# Shaping a nanobody against an NTF2-family protein

Our starting design was a 121-residue nanobody, modelled against the β-strands of a nuclear transport factor 2 family protein from Actinomycetota. Nothing was measured: every structure and every effect on binding was a computer prediction.

Target sequence: MTPQEIAEKHINAVSAGDPVLMAADYADDAILIRGSDTYFGKTEIYGYFKSVPERLGTAEVEFTNVEIKGNTIVFDWRISNSSANASGQDHLVIANGLIVKQEVFLKESDF

Starting nanobody: EVQLVESGGGLVQPGGSLRLSCAASGSISGFEIMAWYRQAPGKGRELVAGINLGGKIYYADSVKGRFTISRDNAKNTLYLQMNSLRPEDTAVYYCAFYQRSSVTGPVEPYWGQGTLVTVSS

The predicted pose of the binder on its target:
């Protein structure tokens, strides 16, 4: 899959609240870094994604910008329909058609 | 620029132990993640163990209870203690040090050149 195809699939998976689909395009040895937390490997990343629907509650993730820079996907997002103000930027590195590294940069607050 | 040099590999009998070291040529303060990977002949590279700045540690299921990762910031060195070695642990072992990416884009990890571990009777 191209980085653009991965980006579209991942956005759809997040919107659906489907942790299996969210994790689908990660390499088995992928690493996800979020604040002070590190998720080593696809199994831990899937565990993090299982927590996302519960953490969102009734709020939804809005992707405000998506940019492809070579083999890197950059997402800008915010939490909509929430009384708390949350937003961030994610960098996803693609190798061999899979996500091998993701960094979450929290801008306003954690969710 | 940091260079990483692995050492401590060698030939060992099943049930034996080895301690791998990954020495950095400069300061390792600020690396977000330090990890050991291995690649067996004819196989893909796999993540064996990792440690982050906060001290969270990860082990692959195949090595849990037998391998211990640690780091010494004063010596700029990452370690992997390998106990109860099995023939399936035979591989070239690599260390990788991950930086936090900047706002200007992703930064590739630093890799060592590898050290061979052979577990054979």
């Amino acid at each position: 899959m191209t980085p653009q195809e991965i980006a579209e699939k991942h956005i759809n998976a997040v919107s659906a609240g489907d942790p299996v689909l969210m994790a689908a395009d990660y390499a088995d040895d992928a690493i996800l870094i979020r604040g002070s937390d590190t998720y080593f490997g696809k199994t831990e990343i899937y565990g993090y994604f299982k927590s996302v629907p519960e953490r969102l509650g009734t709020a939804e993730v809005e992707f405000t910008n998506v940019e492809i820079k070579g083999n890197t996907i950059v997402f800008d997002w915010r939490i909509s329909n929430s009384s708390a103000n949350a937003s961030g930027q994610d960098h996803l590195v693609i190798a061999n058609g899979l996500i091998v590294k993701q960094e979450v940069f929290l801008k306003e607050s954690d969710f | 620029e940091v260079q990483l040099v692995e050492s401590g590999g060698g030939l060992v009998q099943p049930g034996g132990s080895l301690r791998l070291s990954c020495a950095a040529s400069g300061s390792i303060s600020g690396f977000e993640i330090m990890a050991w990977y291995r690649q067996a002949p004819g196989k893909g590279r796999e993540l064996v163990a990792g440690i982050n700045l906060g001290g969270k540690i990860y082990y692959a299921d195949s090595v849990k209870g037998r391998f211990t990762i640690s780091r010494d910031n004063a010596k700029n060195t990452l370690y992997l203690q390998m106990n109860s070695l099995r023939p399936e642990d035979t591989a070239v072992y690599y260390c990788a040090f991950y930086q936090r990416s900047s706002v200007t884009g992703p930064v590739e990890p630093y890799w060592g050149q590898g050290t061979l571990v052979t577990v054979s009777s």

Numbering runs sequentially along each chain, not by an antibody scheme. Binder Ile33, in CDR1, lay against target Ile31, Ile33, Thr38 and Phe40. Framework Leu47 and CDR2's Lys56 and Tyr58 also met that phenylalanine, while binder Asn52 and Lys56 hydrogen-bonded to target Thr38. CDR3 reached target Lys101 and Glu103.

We compared each step with the best design so far, the reference, beginning with this one.

## Step 1: N52R/G105E

With N52R/G105E, the binder likely ranked far below the reference. No reliable binding arrangement emerged. Binder Asn52 had hydrogen-bonded to target Thr38, and a long arginine may not have fitted there. Binder Gly105, in CDR3, had no lasting contact, but its replacement could also have contributed.

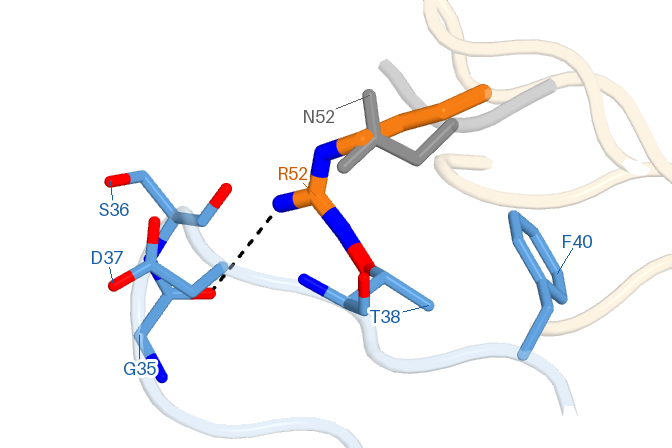
N52R beside target Thr38 and Phe40, with the old side chain gray, the new one orange and target residues blue. The close-ups each come from a single predicted structure, whose polar contacts are dashed; the text goes by what most predictions agree on, which may be fewer bonds.

## Step 2: N52T/S102I

Predicted affinity following N52T/S102I decreased sharply, and the model could not place the binder with confidence. Threonine, shorter and branched, may not have reproduced binder Asn52's bond to target Thr38. CDR3's Ser102, which had grazed target His91, changed too, so the cause stayed uncertain.

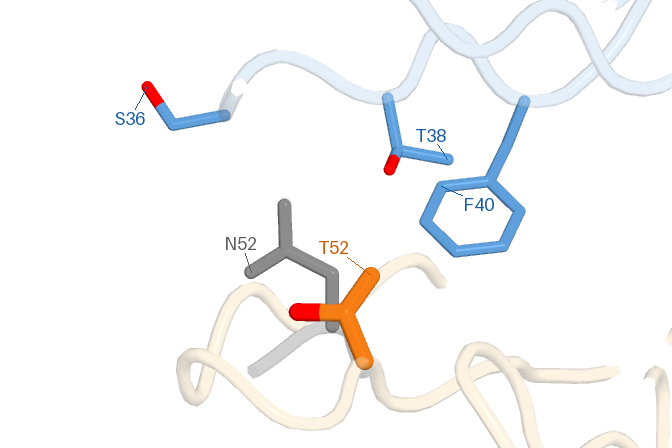
N52T near target Ser36, Thr38 and Phe40.

## Step 3: I33V/S101M

The I33V/S101M variant was predicted to bind about as well as the reference. The smaller binder Val33 kept isoleucine's partners. Binder Met101 lost serine's side-chain hydrogen bond to target Glu103 but kept the backbone bond and lay against target His91, Lys101, Glu103 and Phe105. Binder Arg45 gained a salt bridge to target Asp29. Gains and losses perhaps cancelled, and the reference stood.

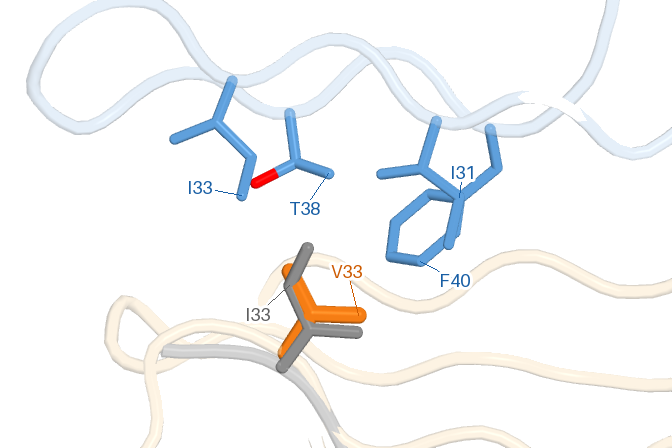
I33V among target Ile31, Ile33, Thr38 and Phe40.

## Step 4: Y58K/R100L

Under Y58K/R100L, computed affinity went down steeply, leaving no dependable model of the complex. Binder Tyr58 had rested on target Phe40, an aromatic pairing lysine could not supply. CDR3's Arg100 had only brushed target Gly35, Glu103 and Phe105, though leucine removed a positive charge near that glutamate. Either replacement could have mattered.

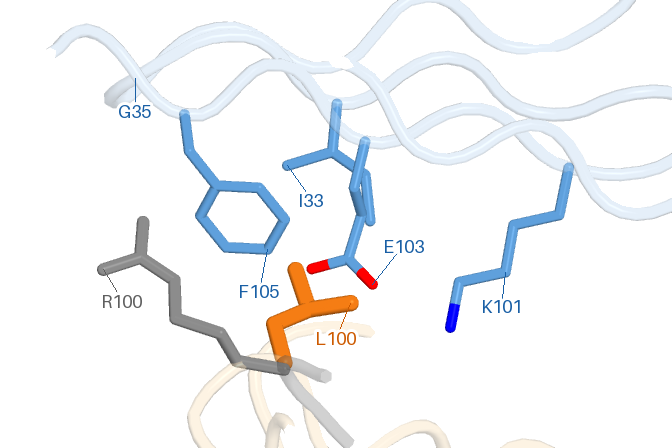
R100L, overlaid on the earlier design's pose, near target Gly35, Glu103 and Phe105.

## Step 5: V103P

V103P appeared beneficial to predicted binding and became the reference. Binder Val103 had no stable contact, and proline only skimmed target Gln89 and His91. Elsewhere, binder Leu47 reached target Asp29 and binder Val107 reached target Val93, while binder Pro106 left target Thr72. Because proline restricts the backbone, it may have helped by shaping CDR3.

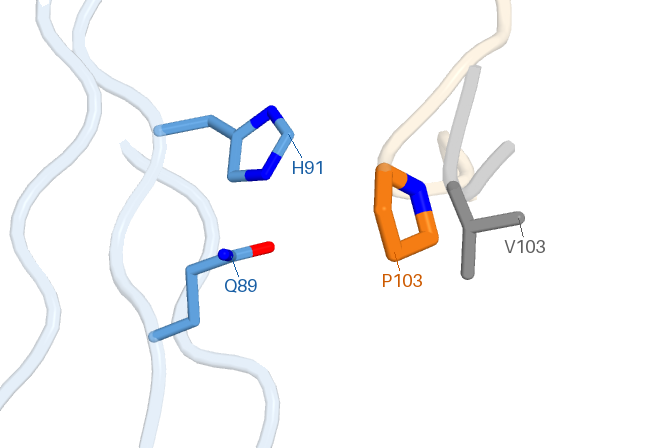
V103P near target Gln89 and His91.

## Step 6: I33V/P109V

With I33V/P109V, the binder likely ranked above the reference, and we carried both forward. Binder Val33 held target Ile33 and Phe40 but gave up Ile31 and Thr38. CDR3 position 109 had no persistent contact before or after.

Yet the loop's contacts shifted. Binder Val107 left target Val93 for Ile33 and Glu103, forming a backbone hydrogen bond to the glutamate, while binder Ser101 lost its bond there. Removing the proline may have let CDR3 resettle, but neither replacement was tested alone.

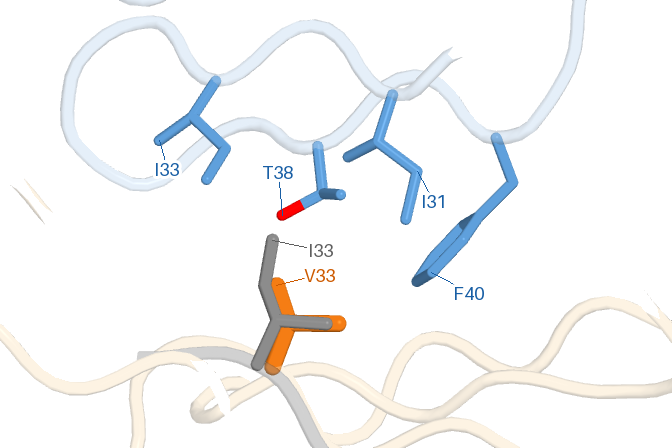
I33V with target Ile31, Ile33, Thr38 and Phe40.

## Step 7: G50K/P106G

Modelled affinity following G50K/P106G fell drastically, with no trustworthy placement. CDR2's Gly50 had sat just beside target Phe40, probably leaving little room for lysine. Binder Pro106 had lightly touched target Glu103 and Phe105, and glycine there may have loosened CDR3.

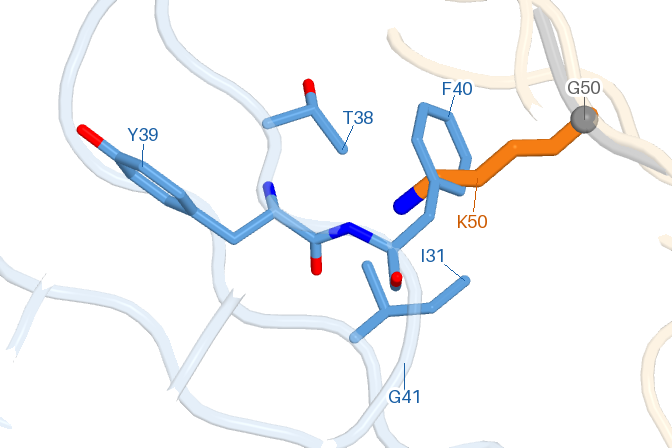
G50K, overlaid on the earlier design's pose, near target Thr38 and Phe40.

## Step 8: L53K/S101M/G105V/V107T

The L53K/S101M/G105V/V107T variant was a better predicted binder and became the reference. Binder positions 53 and 101 had no lasting contacts before or after, and Val105, like the glycine, only grazed target Phe105.

Binder Thr107 lost valine's contact with target Ile33, but kept the backbone hydrogen bonds to target Lys101 and Glu103 and added side-chain bonds to both. Threonine offers valine's shape with a hydroxyl, which plausibly suited these charged neighbors. Binder Pro106 also settled against target His91 and Phe105. No single replacement could claim the gain.

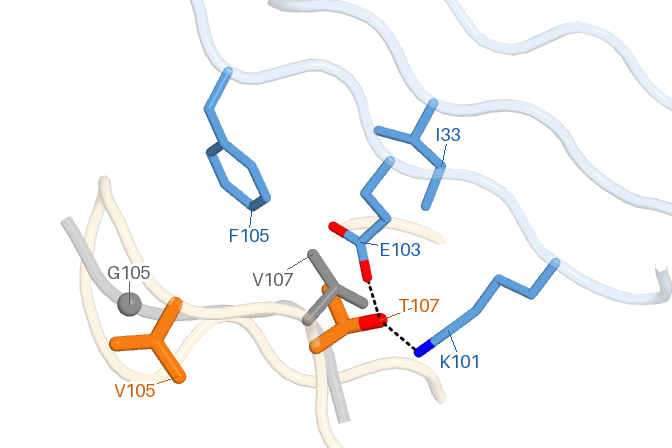
V107T and G105V near target Lys101, Glu103 and Phe105.

## Step 9: P106L

Under P106L, expected affinity went down heavily. Binder Leu106 kept target His91 but traded Phe105 for Glu103. Neighboring Thr107 lost its side-chain bond to target Lys101 and its packing against Glu103, although binder Val33 regained target Thr38. Proline's ring probably both fitted the aromatic surface and positioned the next residue.

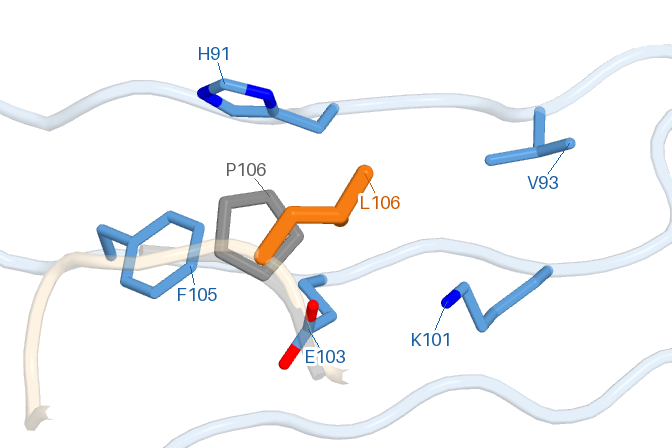
P106L near target His91, Glu103 and Phe105.

## Step 10: Y98D

Y98D appeared detrimental to predicted binding. CDR3's Tyr98 had lain against target Ile31 and Lys101. Aspartate swapped that packing for a salt bridge to the lysine, and binder Val33 picked up target Ile31. The charge pair apparently could not repay the loss of a broad ring covering nonpolar surface.

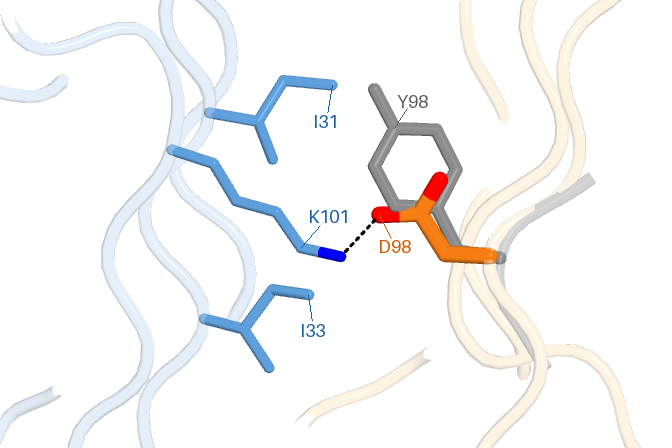
Y98D near target Ile31 and Lys101.

## Step 11: V33I/T107V

With V33I/T107V, the binder likely ranked below the reference. Both restored starting residues. Binder Ile33 added contact with target Thr38, while Val107 kept the backbone bonds to target Lys101 and Glu103 but lost the side-chain ones. That suggested the hydroxyl mattered, though the paired change left room for doubt.

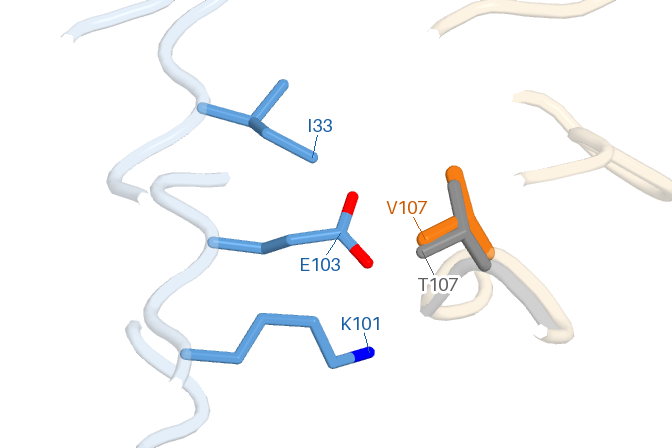
T107V beside target Lys101 and Glu103.

## Step 12: P103V/P106V

Predicted affinity following P103V/P106V decreased greatly. Binder position 103 brushed target Phe105 either way. Binder Val106 retained target His91 but lost Phe105, and Thr107 again lost its side-chain bond to target Lys101 and its packing on Glu103. This echoed P106L, although undoing the helpful Pro103 may have added to the cost.

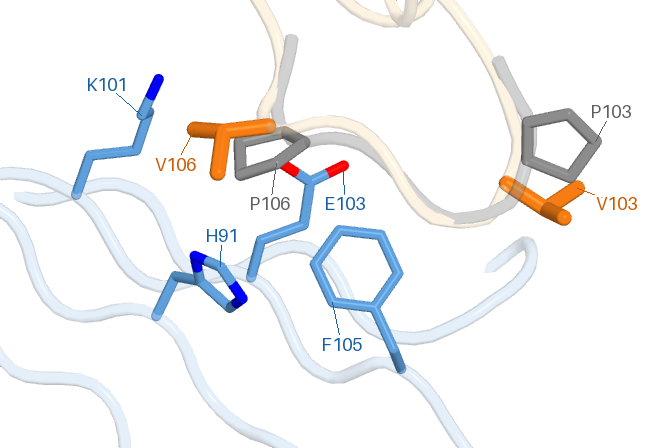
P106V and P103V near target His91 and Phe105.

## Step 13: V33Y/G50N

The V33Y/G50N variant was computed to be a far worse binder, with no convincing docked structure. Binder Val33 had nestled against target Ile33 and Phe40, and Gly50 had skirted the same phenylalanine. Enlarging either may have overcrowded that patch.

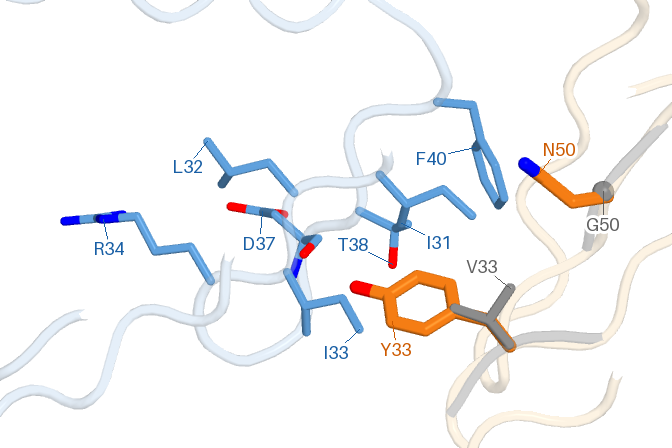
V33Y and G50N, overlaid on the earlier design's pose, near target Ile33 and Phe40.

## Step 14: I51N/Y58D

Under I51N/Y58D, modelled affinity plunged and the binder's position became uncertain. CDR2's Ile51 had only slight contact with target Phe40, but may have supported the loop. Aspartate at binder position 58 removed the ring resting on Phe40 and may have been repelled by target Glu44.

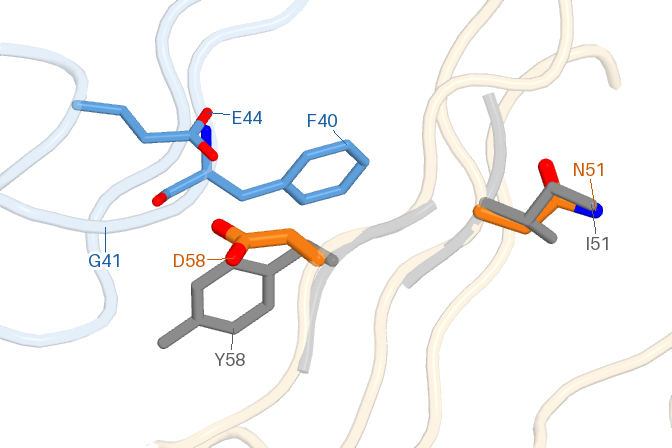
Y58D and I51N, overlaid on the earlier design's pose, near target Phe40 and Glu44.

## Step 15: V33Y/I51L/Y58R/V105L

V33Y/I51L/Y58R/V105L appeared severely detrimental to predicted binding, and no credible complex resulted. Binder Val33, Ile51 and Tyr58 had all bordered target Phe40, while Val105 had skimmed target Phe105. Crowding at binder position 33 or losing the ring at 58 seemed plausible, but we could not separate them.

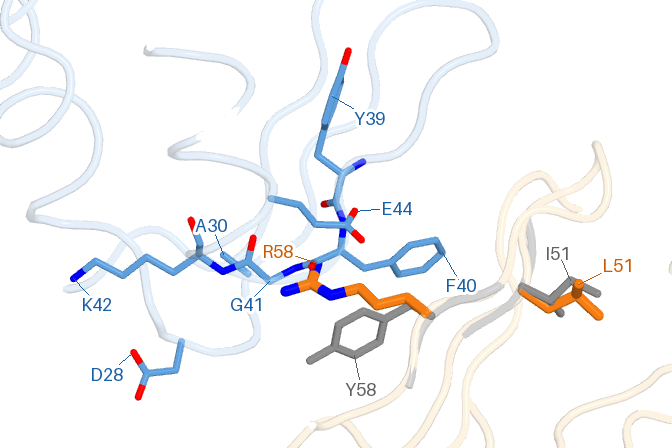
Y58R and I51L, overlaid on the earlier design's pose, near target Phe40 and Glu44.

## Step 16: K56S/Y58L/R100V/T107Y

With K56S/Y58L/R100V/T107Y, the binder likely ranked far below the reference and could not be reliably positioned. The replacements removed binder Lys56's salt bridge to target Glu44, Tyr58's ring against target Phe40, the salt bridge Arg100 had by then formed with target Glu103, and Thr107's small polar side chain. Any of these losses could have contributed.

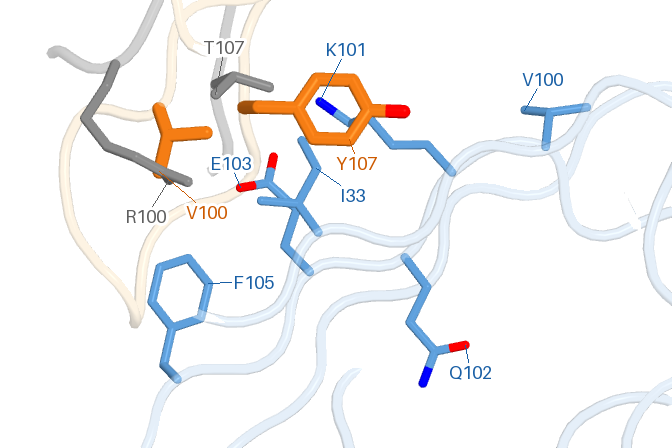
T107Y and R100V, overlaid on the earlier design's pose, near target Lys101 and Glu103.

## What the predictions favored

The best design came from step 8 and carried I33V/L53K/S101M/V103P/G105V/V107T/P109V. It was predicted to bind far better than the start, with a confidently modelled interface.

Final nanobody: EVQLVESGGGLVQPGGSLRLSCAASGSISGFEVMAWYRQAPGKGRELVAGINKGGKIYYADSVKGRFTISRDNAKNTLYLQMNSLRPEDTAVYYCAFYQRMSPTVPTEVYWGQGTLVTVSS

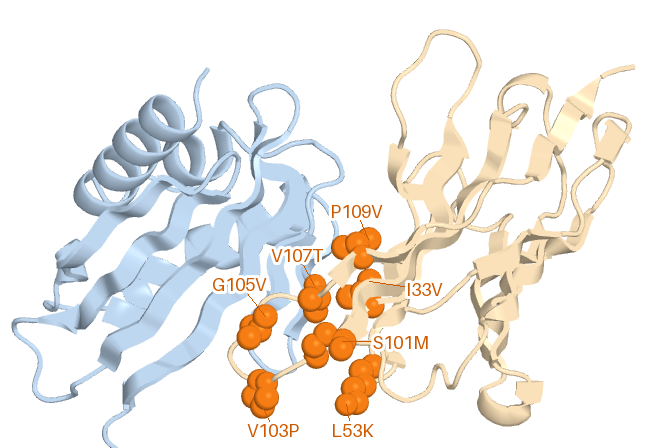
The final complex, with the target pale blue, the binder pale orange and side chains that differ from the start as orange spheres.

Around target Ile33 and Phe40, the predictions favored a compact aliphatic residue at binder position 33, with Leu47, Gly50 and aromatic Tyr58 retained. Binder Asn52 supplied a hydrogen bond to target Thr38, and Lys56 a positive charge for target Glu44.

In CDR3, they favored Tyr98's ring over target Ile31 and Lys101, a positive Arg100 beside target Glu103, and Thr107's hydroxyl for target Lys101 and Glu103. Proline suited binder position 103, probably by shaping the loop, and position 106, against target His91 and Phe105.

They argued against bulk at binder positions 33 and 50 and against replacing Asn52 or Tyr58, although that evidence came from combined replacements. The clearest warnings, each tested alone, were to avoid exchanging Pro106 for leucine or trading Tyr98's ring for a salt bridge.